# An antibody Fv against a Streptomyces niveus SMI1/KNR4 family protein

The starting design was an antibody Fv that sat across loops and neighbouring helices of an SMI1/KNR4 family protein from Streptomyces niveus. All structures and binding effects were computed, not measured.

Target: MEDAVWREIIAPWAEALDLGEPASESDVQAAEDRIGPFPQSLRELLMEFDGASDEYGTDIIWPAERIANDNVYFRTDESFSTLYTSFDSLLFFGDNGGGDQFAFTDSDTVVVWDHETDDRNRVTTSLRDYLVNCLESQGGDWHRE

Starting design: VH: EVQLQESGAELMKPGASVKISCKATGYNLIFHKMEWIKQRPGHSLEWIGEINTRSGSAYYNEKVKGKVTFTADASSNTAYMQLSSLTSEDSAVYYCARKSSGLAYWGQGTTLTVSS VL: DIELTQSPATLSVTPGDSVSLSCRASQSIISILHWYQQKSHESPRLLIKYATTLESGIPSRFSGSGSGTDFTLSINSVETEDFGVYFCQQAYRRPRTFGGGTKLDIK

A model of the two together, with the target as the first chain:
Amino acid sequence: MEDAVWREIIAPWAEALDLGEPASESDVQAAEDRIGPFPQSLRELLMEFDGASDEYGTDIIWPAERIANDNVYFRTDESFSTLYTSFDSLLFFGDNGGGDQFAFTDSDTVVVWDHETDDRNRVTTSLRDYLVNCLESQGGDWHRE
Amino acid sequence: EVQLQESGAELMKPGASVKISCKATGYNLIFHKMEWIKQRPGHSLEWIGEINTRSGSAYYNEKVKGKVTFTADASSNTAYMQLSSLTSEDSAVYYCARKSSGLAYWGQGTTLTVSS
Amino acid sequence: DIELTQSPATLSVTPGDSVSLSCRASQSIISILHWYQQKSHESPRLLIKYATTLESGIPSRFSGSGSGTDFTLSINSVETEDFGVYFCQQAYRRPRTFGGGTKLDIK
Repeated sequence: MEDAVWREIIAPWAEALDLGEPASESDVQAAEDRIGPFPQSLRELLMEFDGASDEYGTDIIWPAERIANDNVYFRTDESFSTLYTSFDSLLFFGDNGGGDQFAFTDSDTVVVWDHETDDRNRVTTSLRDYLVNCLESQGGDWHRE
Repeated sequence: EVQLQESGAELMKPGASVKISCKATGYNLIFHKMEWIKQRPGHSLEWIGEINTRSGSAYYNEKVKGKVTFTADASSNTAYMQLSSLTSEDSAVYYCARKSSGLAYWGQGTTLTVSS
Repeated sequence: DIELTQSPATLSVTPGDSVSLSCRASQSIISILHWYQQKSHESPRLLIKYATTLESGIPSRFSGSGSGTDFTLSINSVETEDFGVYFCQQAYRRPRTFGGGTKLDIK
């Protein structure tokens, strides 16, 4: 049987989610060629569904191509380099549509980036916890308290 | 200081099209979705939809599908809403609002009057 | 679509009175409800987010309560600047929807 670990985790909420078609290995590799390796958990998730957004306006997990495009943009835009500490050590992968951008550090730790203060605060230690928190909060700002 | 400045009042004839602008200052437009809200005189607020200002992807209230188009231009830090095939039922004040936990920042509203 | 029913439609009070405004949802929205004040010829002003959280800069005489389907905005000792229309909004499901409003008038 094919293992659908991430689809099992989201199953209680799946009717309210907009999920992308599974990314191929080559789709993920193309993104990684542009911006560096993804955490294994993110690779596996994207190959089950290429991005997830909810009814609350949250782009919980970006599709692989968007991850590549937006991380290139964040790392290379001239105005960002004069305003913000380098993003080279972050891999952005989701946002709440309300100003907060979520990224992996050089581990599986998830941080939230606040574009108004440039703060990079740890919010979870795994993609699984990030995903479950987003889904359980049902549009709330779980990462702020 | 976050501000949303909408374009000025519009007087239009039935069947025309109009494009309302919402210029953001004090923050980078791409970090927040923009919501659009309609209010007819003496009526409540009606959510029209939202646009992802980074990607241009939009979600429309089913009641306005085919009438409304959202766009955004990062270089000018401005979001737009176009209404087509105007009728008298489109006469209203139109607000843009920056998405957050609750809508804390609103444009001043654009009054649209459609009359023959 | 999730309907929000606000009551009363109009409430006439004297400054110093304490009031409660009701918002009832057609289905559970957990606590994903926001309250706004709108004065004549102005944009709405966010008062309460997530049913109970006071927005920064809003006077402490405003408070919100409730969850599920029944929500209340309370104003302790109404002041003259509080007169206007109050709207609740759910952000639980798209399309987002607003209540019909409660007009707070001076008696």

H: and L: mark the binder's heavy and light chains, and target residues have no prefix. Numbering is sequential along each chain.

CDR-H1 placed H:Phe31 among aromatic side chains and ran along Gly97 to Gly99. Nearby, H:Arg54 paired with Asp70 and H:Arg98 with Glu116. The light chain covered the loops around Tyr56 and Gln138. Each variant was built on, and compared with, the best design so far, called the template.

## CDR-L3 and the aromatic patch

L:R96T replaced an arginine hydrogen-bonded to the Tyr56 backbone. Computed binding went up, and the variant became the template. The threonine made no steady contact, while H:Tyr27 gained packing against His115 and H:Lys33 lost its salt bridge to Asp59. These mixed changes did not clearly explain the gain.

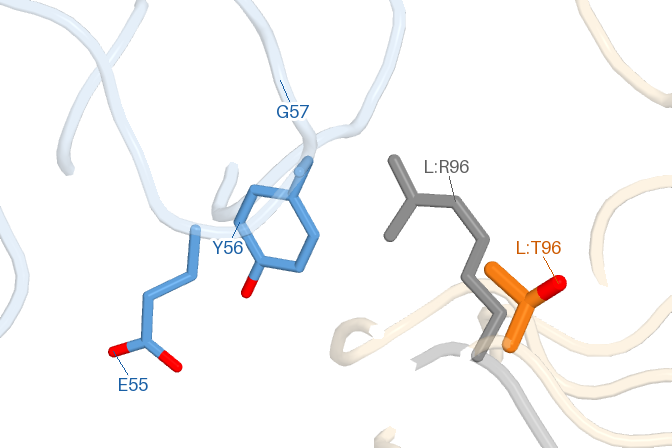
L:R96T near Glu55, Tyr56 and Gly57, with the old side chain gray, the new one orange and target residues blue. In every panel, a dashed line is a polar contact in that particular model; the text counts only contacts that most of the models share.

H:F31S + L:Y92I removed two rings. H:Phe31 had lain against Phe74, Phe80, Gln101, Trp113 and His115, and L:Tyr92 against Tyr56. The variant was far inferior by the score. The pose shifted, leaving the serine without a steady partner and the isoleucine grazing Ser137 and Gly140. Lost hydrophobic packing was a likely cause.

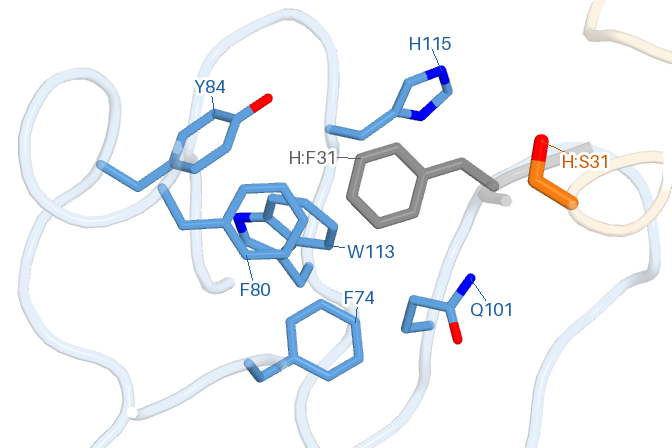
H:F31S among Phe74, Phe80, Trp113 and His115.

H:F31L + H:S101L changed the same phenylalanine and a serine hydrogen-bonded to Asp141. The pair was predicted to be harmless, but without a gain the template stayed. H:Leu31 kept the ring's partners and the backbone bond to Gly99, and H:Leu101 rested against Asp141. A sizeable aliphatic group apparently could serve the aromatic patch.

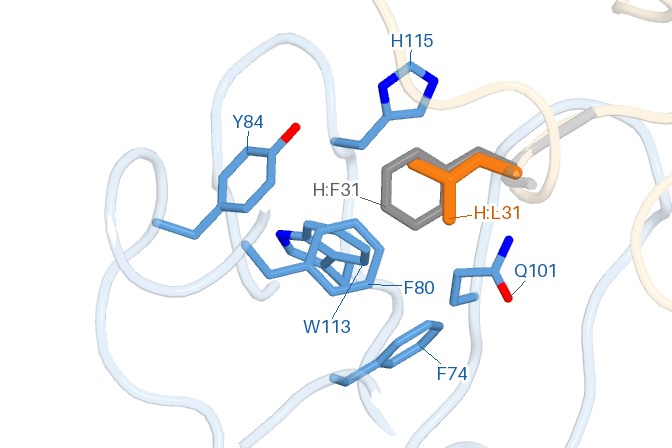
H:F31L among Phe74, Phe80, Trp113 and His115.

In H:N28F + L:I32Q, the old residues had only brushed Phe80 and Gln138, respectively. The substitutions were predicted to improve binding, and both entered the template. H:Phe28 nestled against Ser79, Phe80, Leu83 and Tyr84, while L:Gln32 hydrogen-bonded to the backbones of Ser137 and Gln138. Added nonpolar burial, new polar bonds or both could have been responsible.

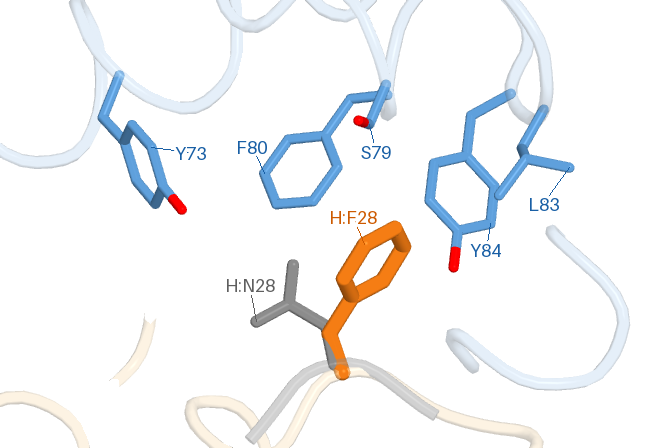
H:N28F beside Ser79, Phe80, Leu83 and Tyr84.

## Around Gln138, Asp141 and His115

H:E50P + L:Y50W altered a glutamate with no steady target contact and a tyrosine that lay on Gly140 and Asp141, hydrogen-bonding to the latter. Computed binding went down. Tryptophan kept the packing without that bond, and L:Gln32 lost its bond to Gln138. The proline, also out of contact, may have disturbed its own strand.

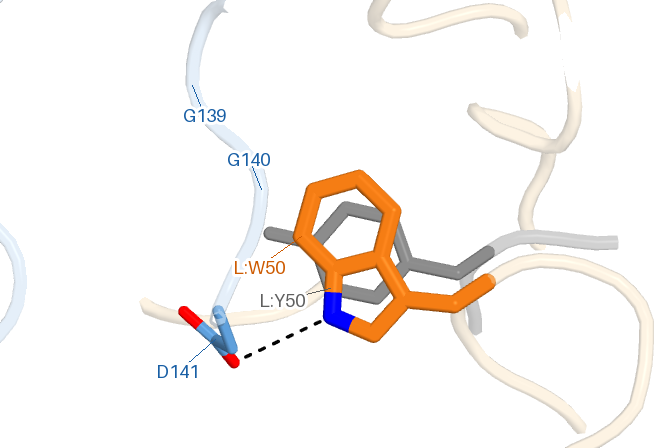
L:Y50W beside Gly139, Gly140 and Asp141.

L:I30R exchanged an isoleucine resting on Gln138. The change was predicted to be neutral and was not kept. Arginine instead hydrogen-bonded to the Glu136 backbone, plausibly trading one modest contact for another.

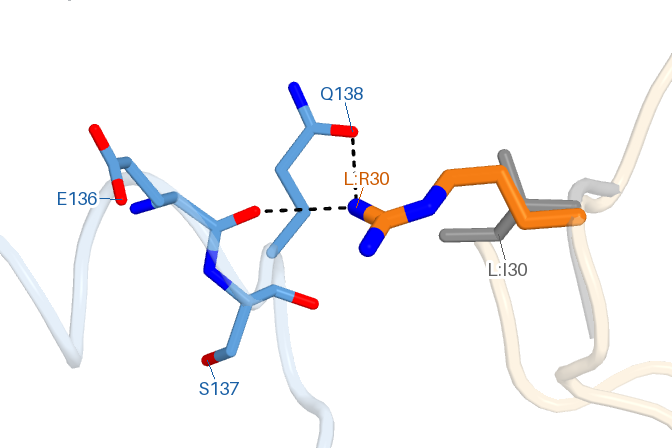
L:I30R near Glu136, Ser137 and Gln138.

H:S100F + L:R93Q replaced a serine that grazed Gly98 and an arginine that grazed Glu55 and Tyr56. Together they were predicted to be very harmful. The phenylalanine met Arg144, and the glutamine remained marginal. The contacts did not explain so large a loss, although the ring's bulk or the lost charge near Glu55 might have mattered.

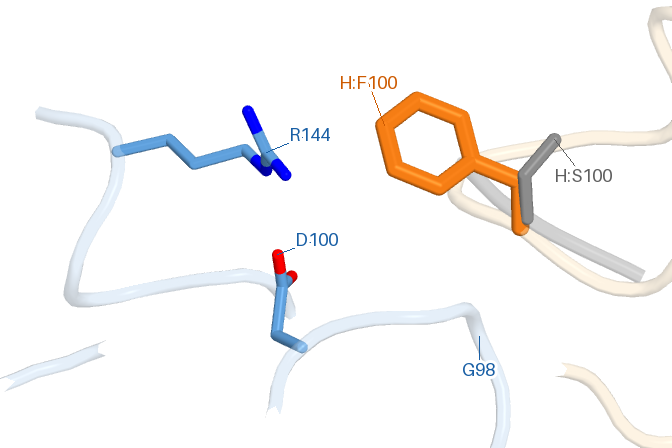
H:S100F near the target's Gly98, Asp100 and Arg144.

H:Y27T + H:R98K changed the tyrosine against His115 and the arginine paired with Glu116. Computed binding fell steeply, and the complex could not be modelled reliably. Threonine lacks the ring's surface and lysine the arginine's forked hydrogen-bonding group, so either might have weakened this site.

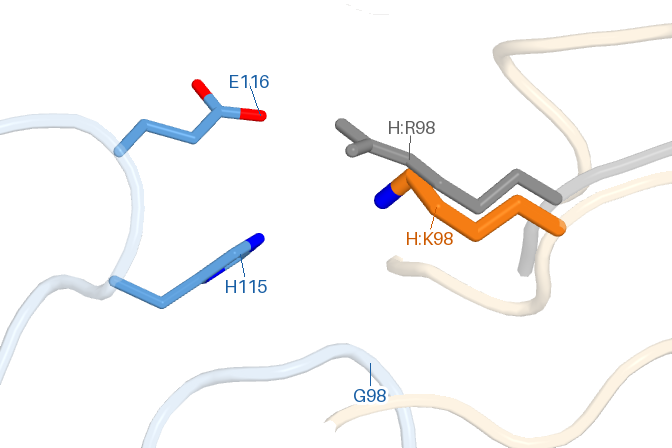
H:R98K near Gly98, His115 and Glu116.

L:Y50H + L:Y92W replaced two tyrosines, the first bonded to Asp141 and the second touching Tyr56 and bonded to Gln138. This variant was inferior by the score. Histidine only skimmed Gly139 to Asp141, and tryptophan retained just the Gln138 packing. Reduced packing and lost hydrogen bonds were both possible reasons.

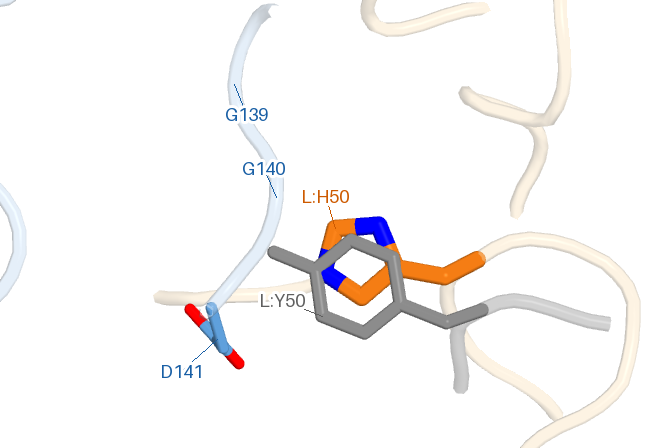
L:Y50H beside Gly139, Gly140 and Asp141.

## Charged sites and the CDR-H1 core

H:N52D + H:S101D put carboxylates in place of neutral groups hydrogen-bonded to Asp59 and Asp141, respectively. The pair was predicted to be helpful and was carried into the template. H:Asp52 formed a salt bridge with Arg66, and H:Asp101 with Arg144. These attractions, perhaps aided by new contacts from H:Lys99 to Tyr56, apparently outweighed repulsion from nearby Asp59, Asp95 and Asp141. L:Tyr50 meanwhile lost its hydrogen bond to Asp141.

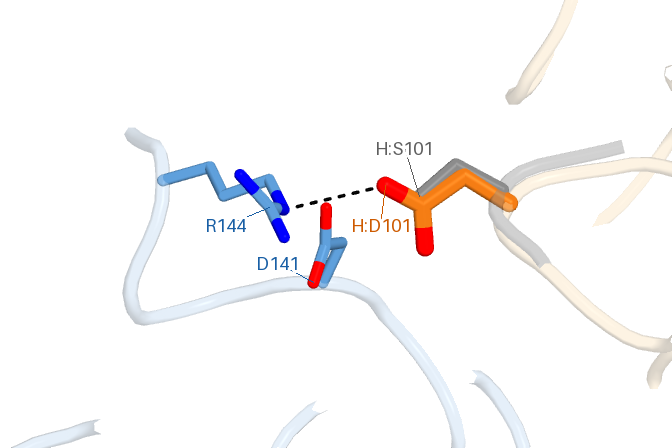
H:S101D beside Asp141 and Arg144.

H:F31Q + H:D101H changed the ring in the aromatic patch and the aspartate paired with Arg144. It was predicted to impair binding severely. No dependable pose emerged, but a polar amide probably suited the patch poorly, and histidine could not supply the negative charge.

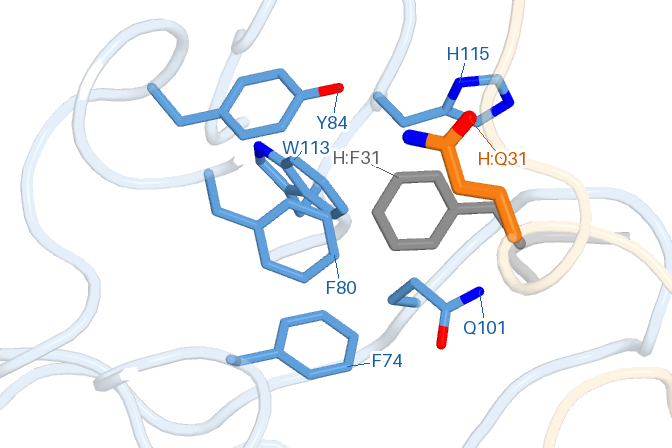
H:F31Q, laid onto the earlier design's pose, among Phe74, Phe80, Trp113 and His115.

## The light-chain rim and its heavy-chain neighbours

L:I30L swapped the isoleucine on Gln138 for its isomer. Computed binding hardly moved, and the template stood. Leucine made the same contact, suggesting that branching mattered little here.

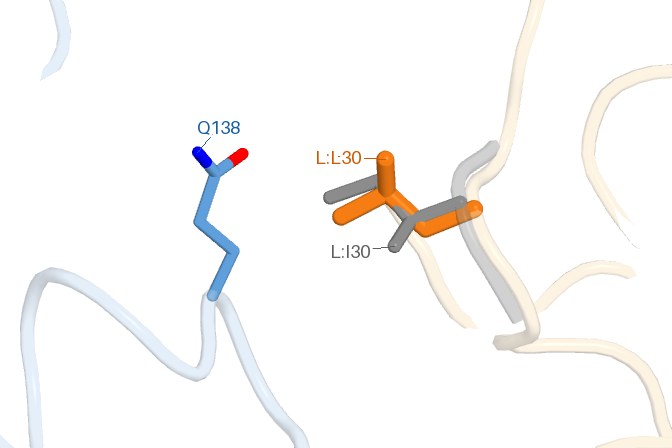
L:I30L beside Gln138.

H:Y27H + L:Y50T replaced tyrosines lying against His115 and Asp141, respectively. The combination was predicted to be harmful. Neither new residue held a steady contact, H:Asp101 lost its bridge to Arg144, and L:Ile30 left Gln138. Loosening at several sites may have added up.

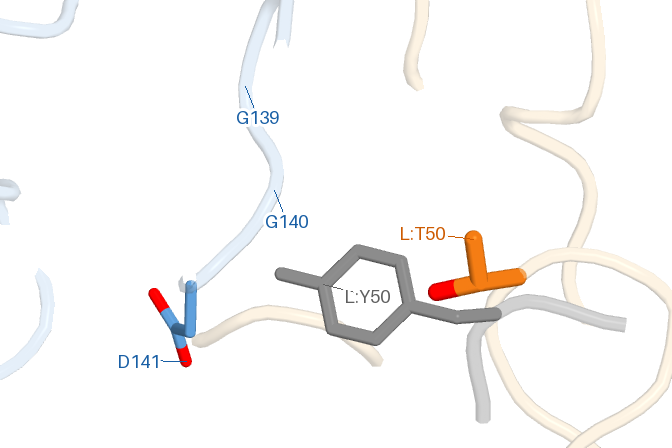
L:Y50T beside Gly139, Gly140 and Asp141.

H:F31D + L:A91M altered the phenylalanine in the aromatic patch and an alanine touching Tyr56. By the score it was greatly inferior, and its placement was uncertain. Burying a carboxylate among rings would be costly, though methionine might also have crowded Tyr56.

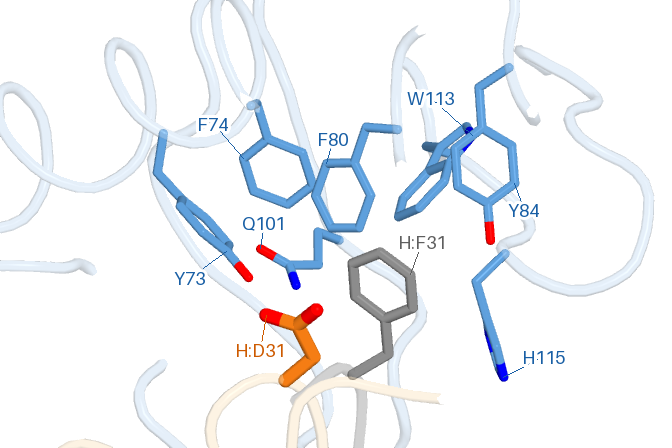
H:F31D among Phe74, Phe80, Tyr84 and Trp113.

H:S100E + L:Y50P changed the serine skimming Gly98 and the tyrosine on Asp141. Predicted binding stayed about level, and neither substitution was kept. Glutamate remained peripheral, proline had no steady contact, and H:Asp101 lost its bridge to Arg144. The contacts did not show what offset these losses.

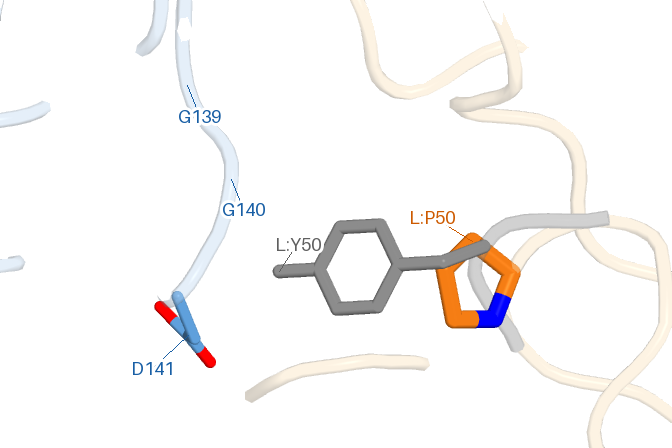
L:Y50P beside Gly139, Gly140 and Asp141.

H:K33E + L:I30V reversed the charge of a lysine bonded to the backbones of Gly57 and Gly97, and shortened the isoleucine on Gln138. Computed binding declined. Glutamate kept the Gly97 contacts but lost Gly57 and sat near Asp59, while valine scarcely reached Gln138. Charge repulsion was a plausible cause, given the tolerance seen at L:Ile30, but was not isolated.

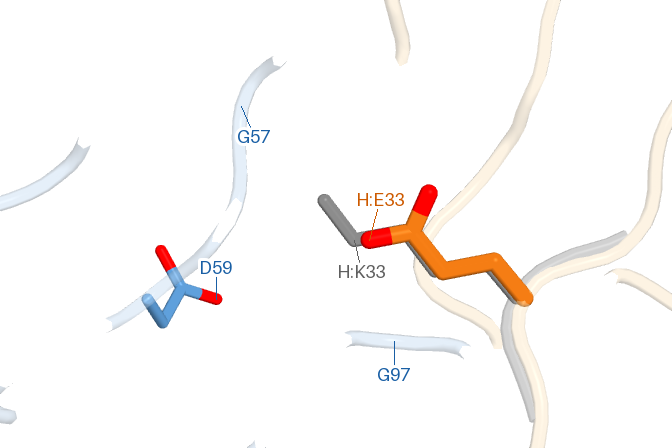
H:K33E near Gly57, Asp59 and Gly97.

L:Y50D replaced only the tyrosine on Asp141. It was neither superior nor inferior by the score, and was not adopted. The aspartate had no steady partner, and the bridge from H:Asp101 to Arg144 again disappeared. Neither that bridge nor the tyrosine ring therefore seemed essential in this template.

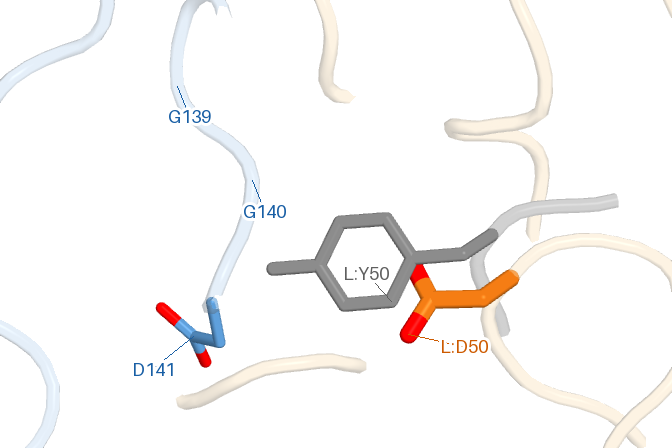
L:Y50D beside Gly139, Gly140 and Asp141.

## The whole interface

The best design carried H:N28F + H:N52D + H:S101D + L:I32Q + L:R96T. It was far superior to the starting design by the score, and its interface was predicted with confidence.

Best design: VH: EVQLQESGAELMKPGASVKISCKATGYFLIFHKMEWIKQRPGHSLEWIGEIDTRSGSAYYNEKVKGKVTFTADASSNTAYMQLSSLTSEDSAVYYCARKSDGLAYWGQGTTLTVSS VL: DIELTQSPATLSVTPGDSVSLSCRASQSIISQLHWYQQKSHESPRLLIKYATTLESGIPSRFSGSGSGTDFTLSINSVETEDFGVYFCQQAYRRPTTFGGGTKLDIK

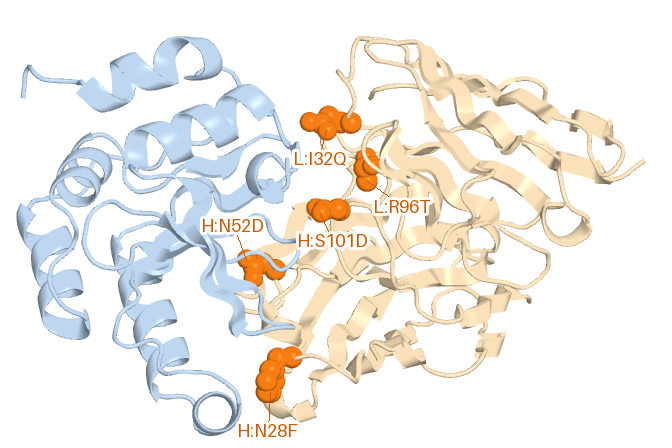
The final complex, with the target pale blue, the binder pale orange and the substituted side chains as orange spheres.

The predictions favored an interface built on CDR-H1, with phenylalanine or leucine at H:31 in the aromatic patch, phenylalanine at H:28 beside it, and lysine at H:33 near Gly57. Around this core they favored glutamine at L:32 for backbone hydrogen bonds, aspartates at H:52 and H:101 facing target arginines, and threonine over arginine at L:96. Only that last gain was traced to a single substitution.

They also favored keeping H:Tyr27 on His115, H:Arg98 on Glu116 and L:Tyr92 on Gln138, whereas L:30 and L:50 tolerated some very different side chains. On the evidence of paired substitutions, the choices to avoid were small, polar or charged residues at H:31, an acid at H:33, and possibly proline at H:50, a bulky ring at H:100 or loss of the arginine at L:93.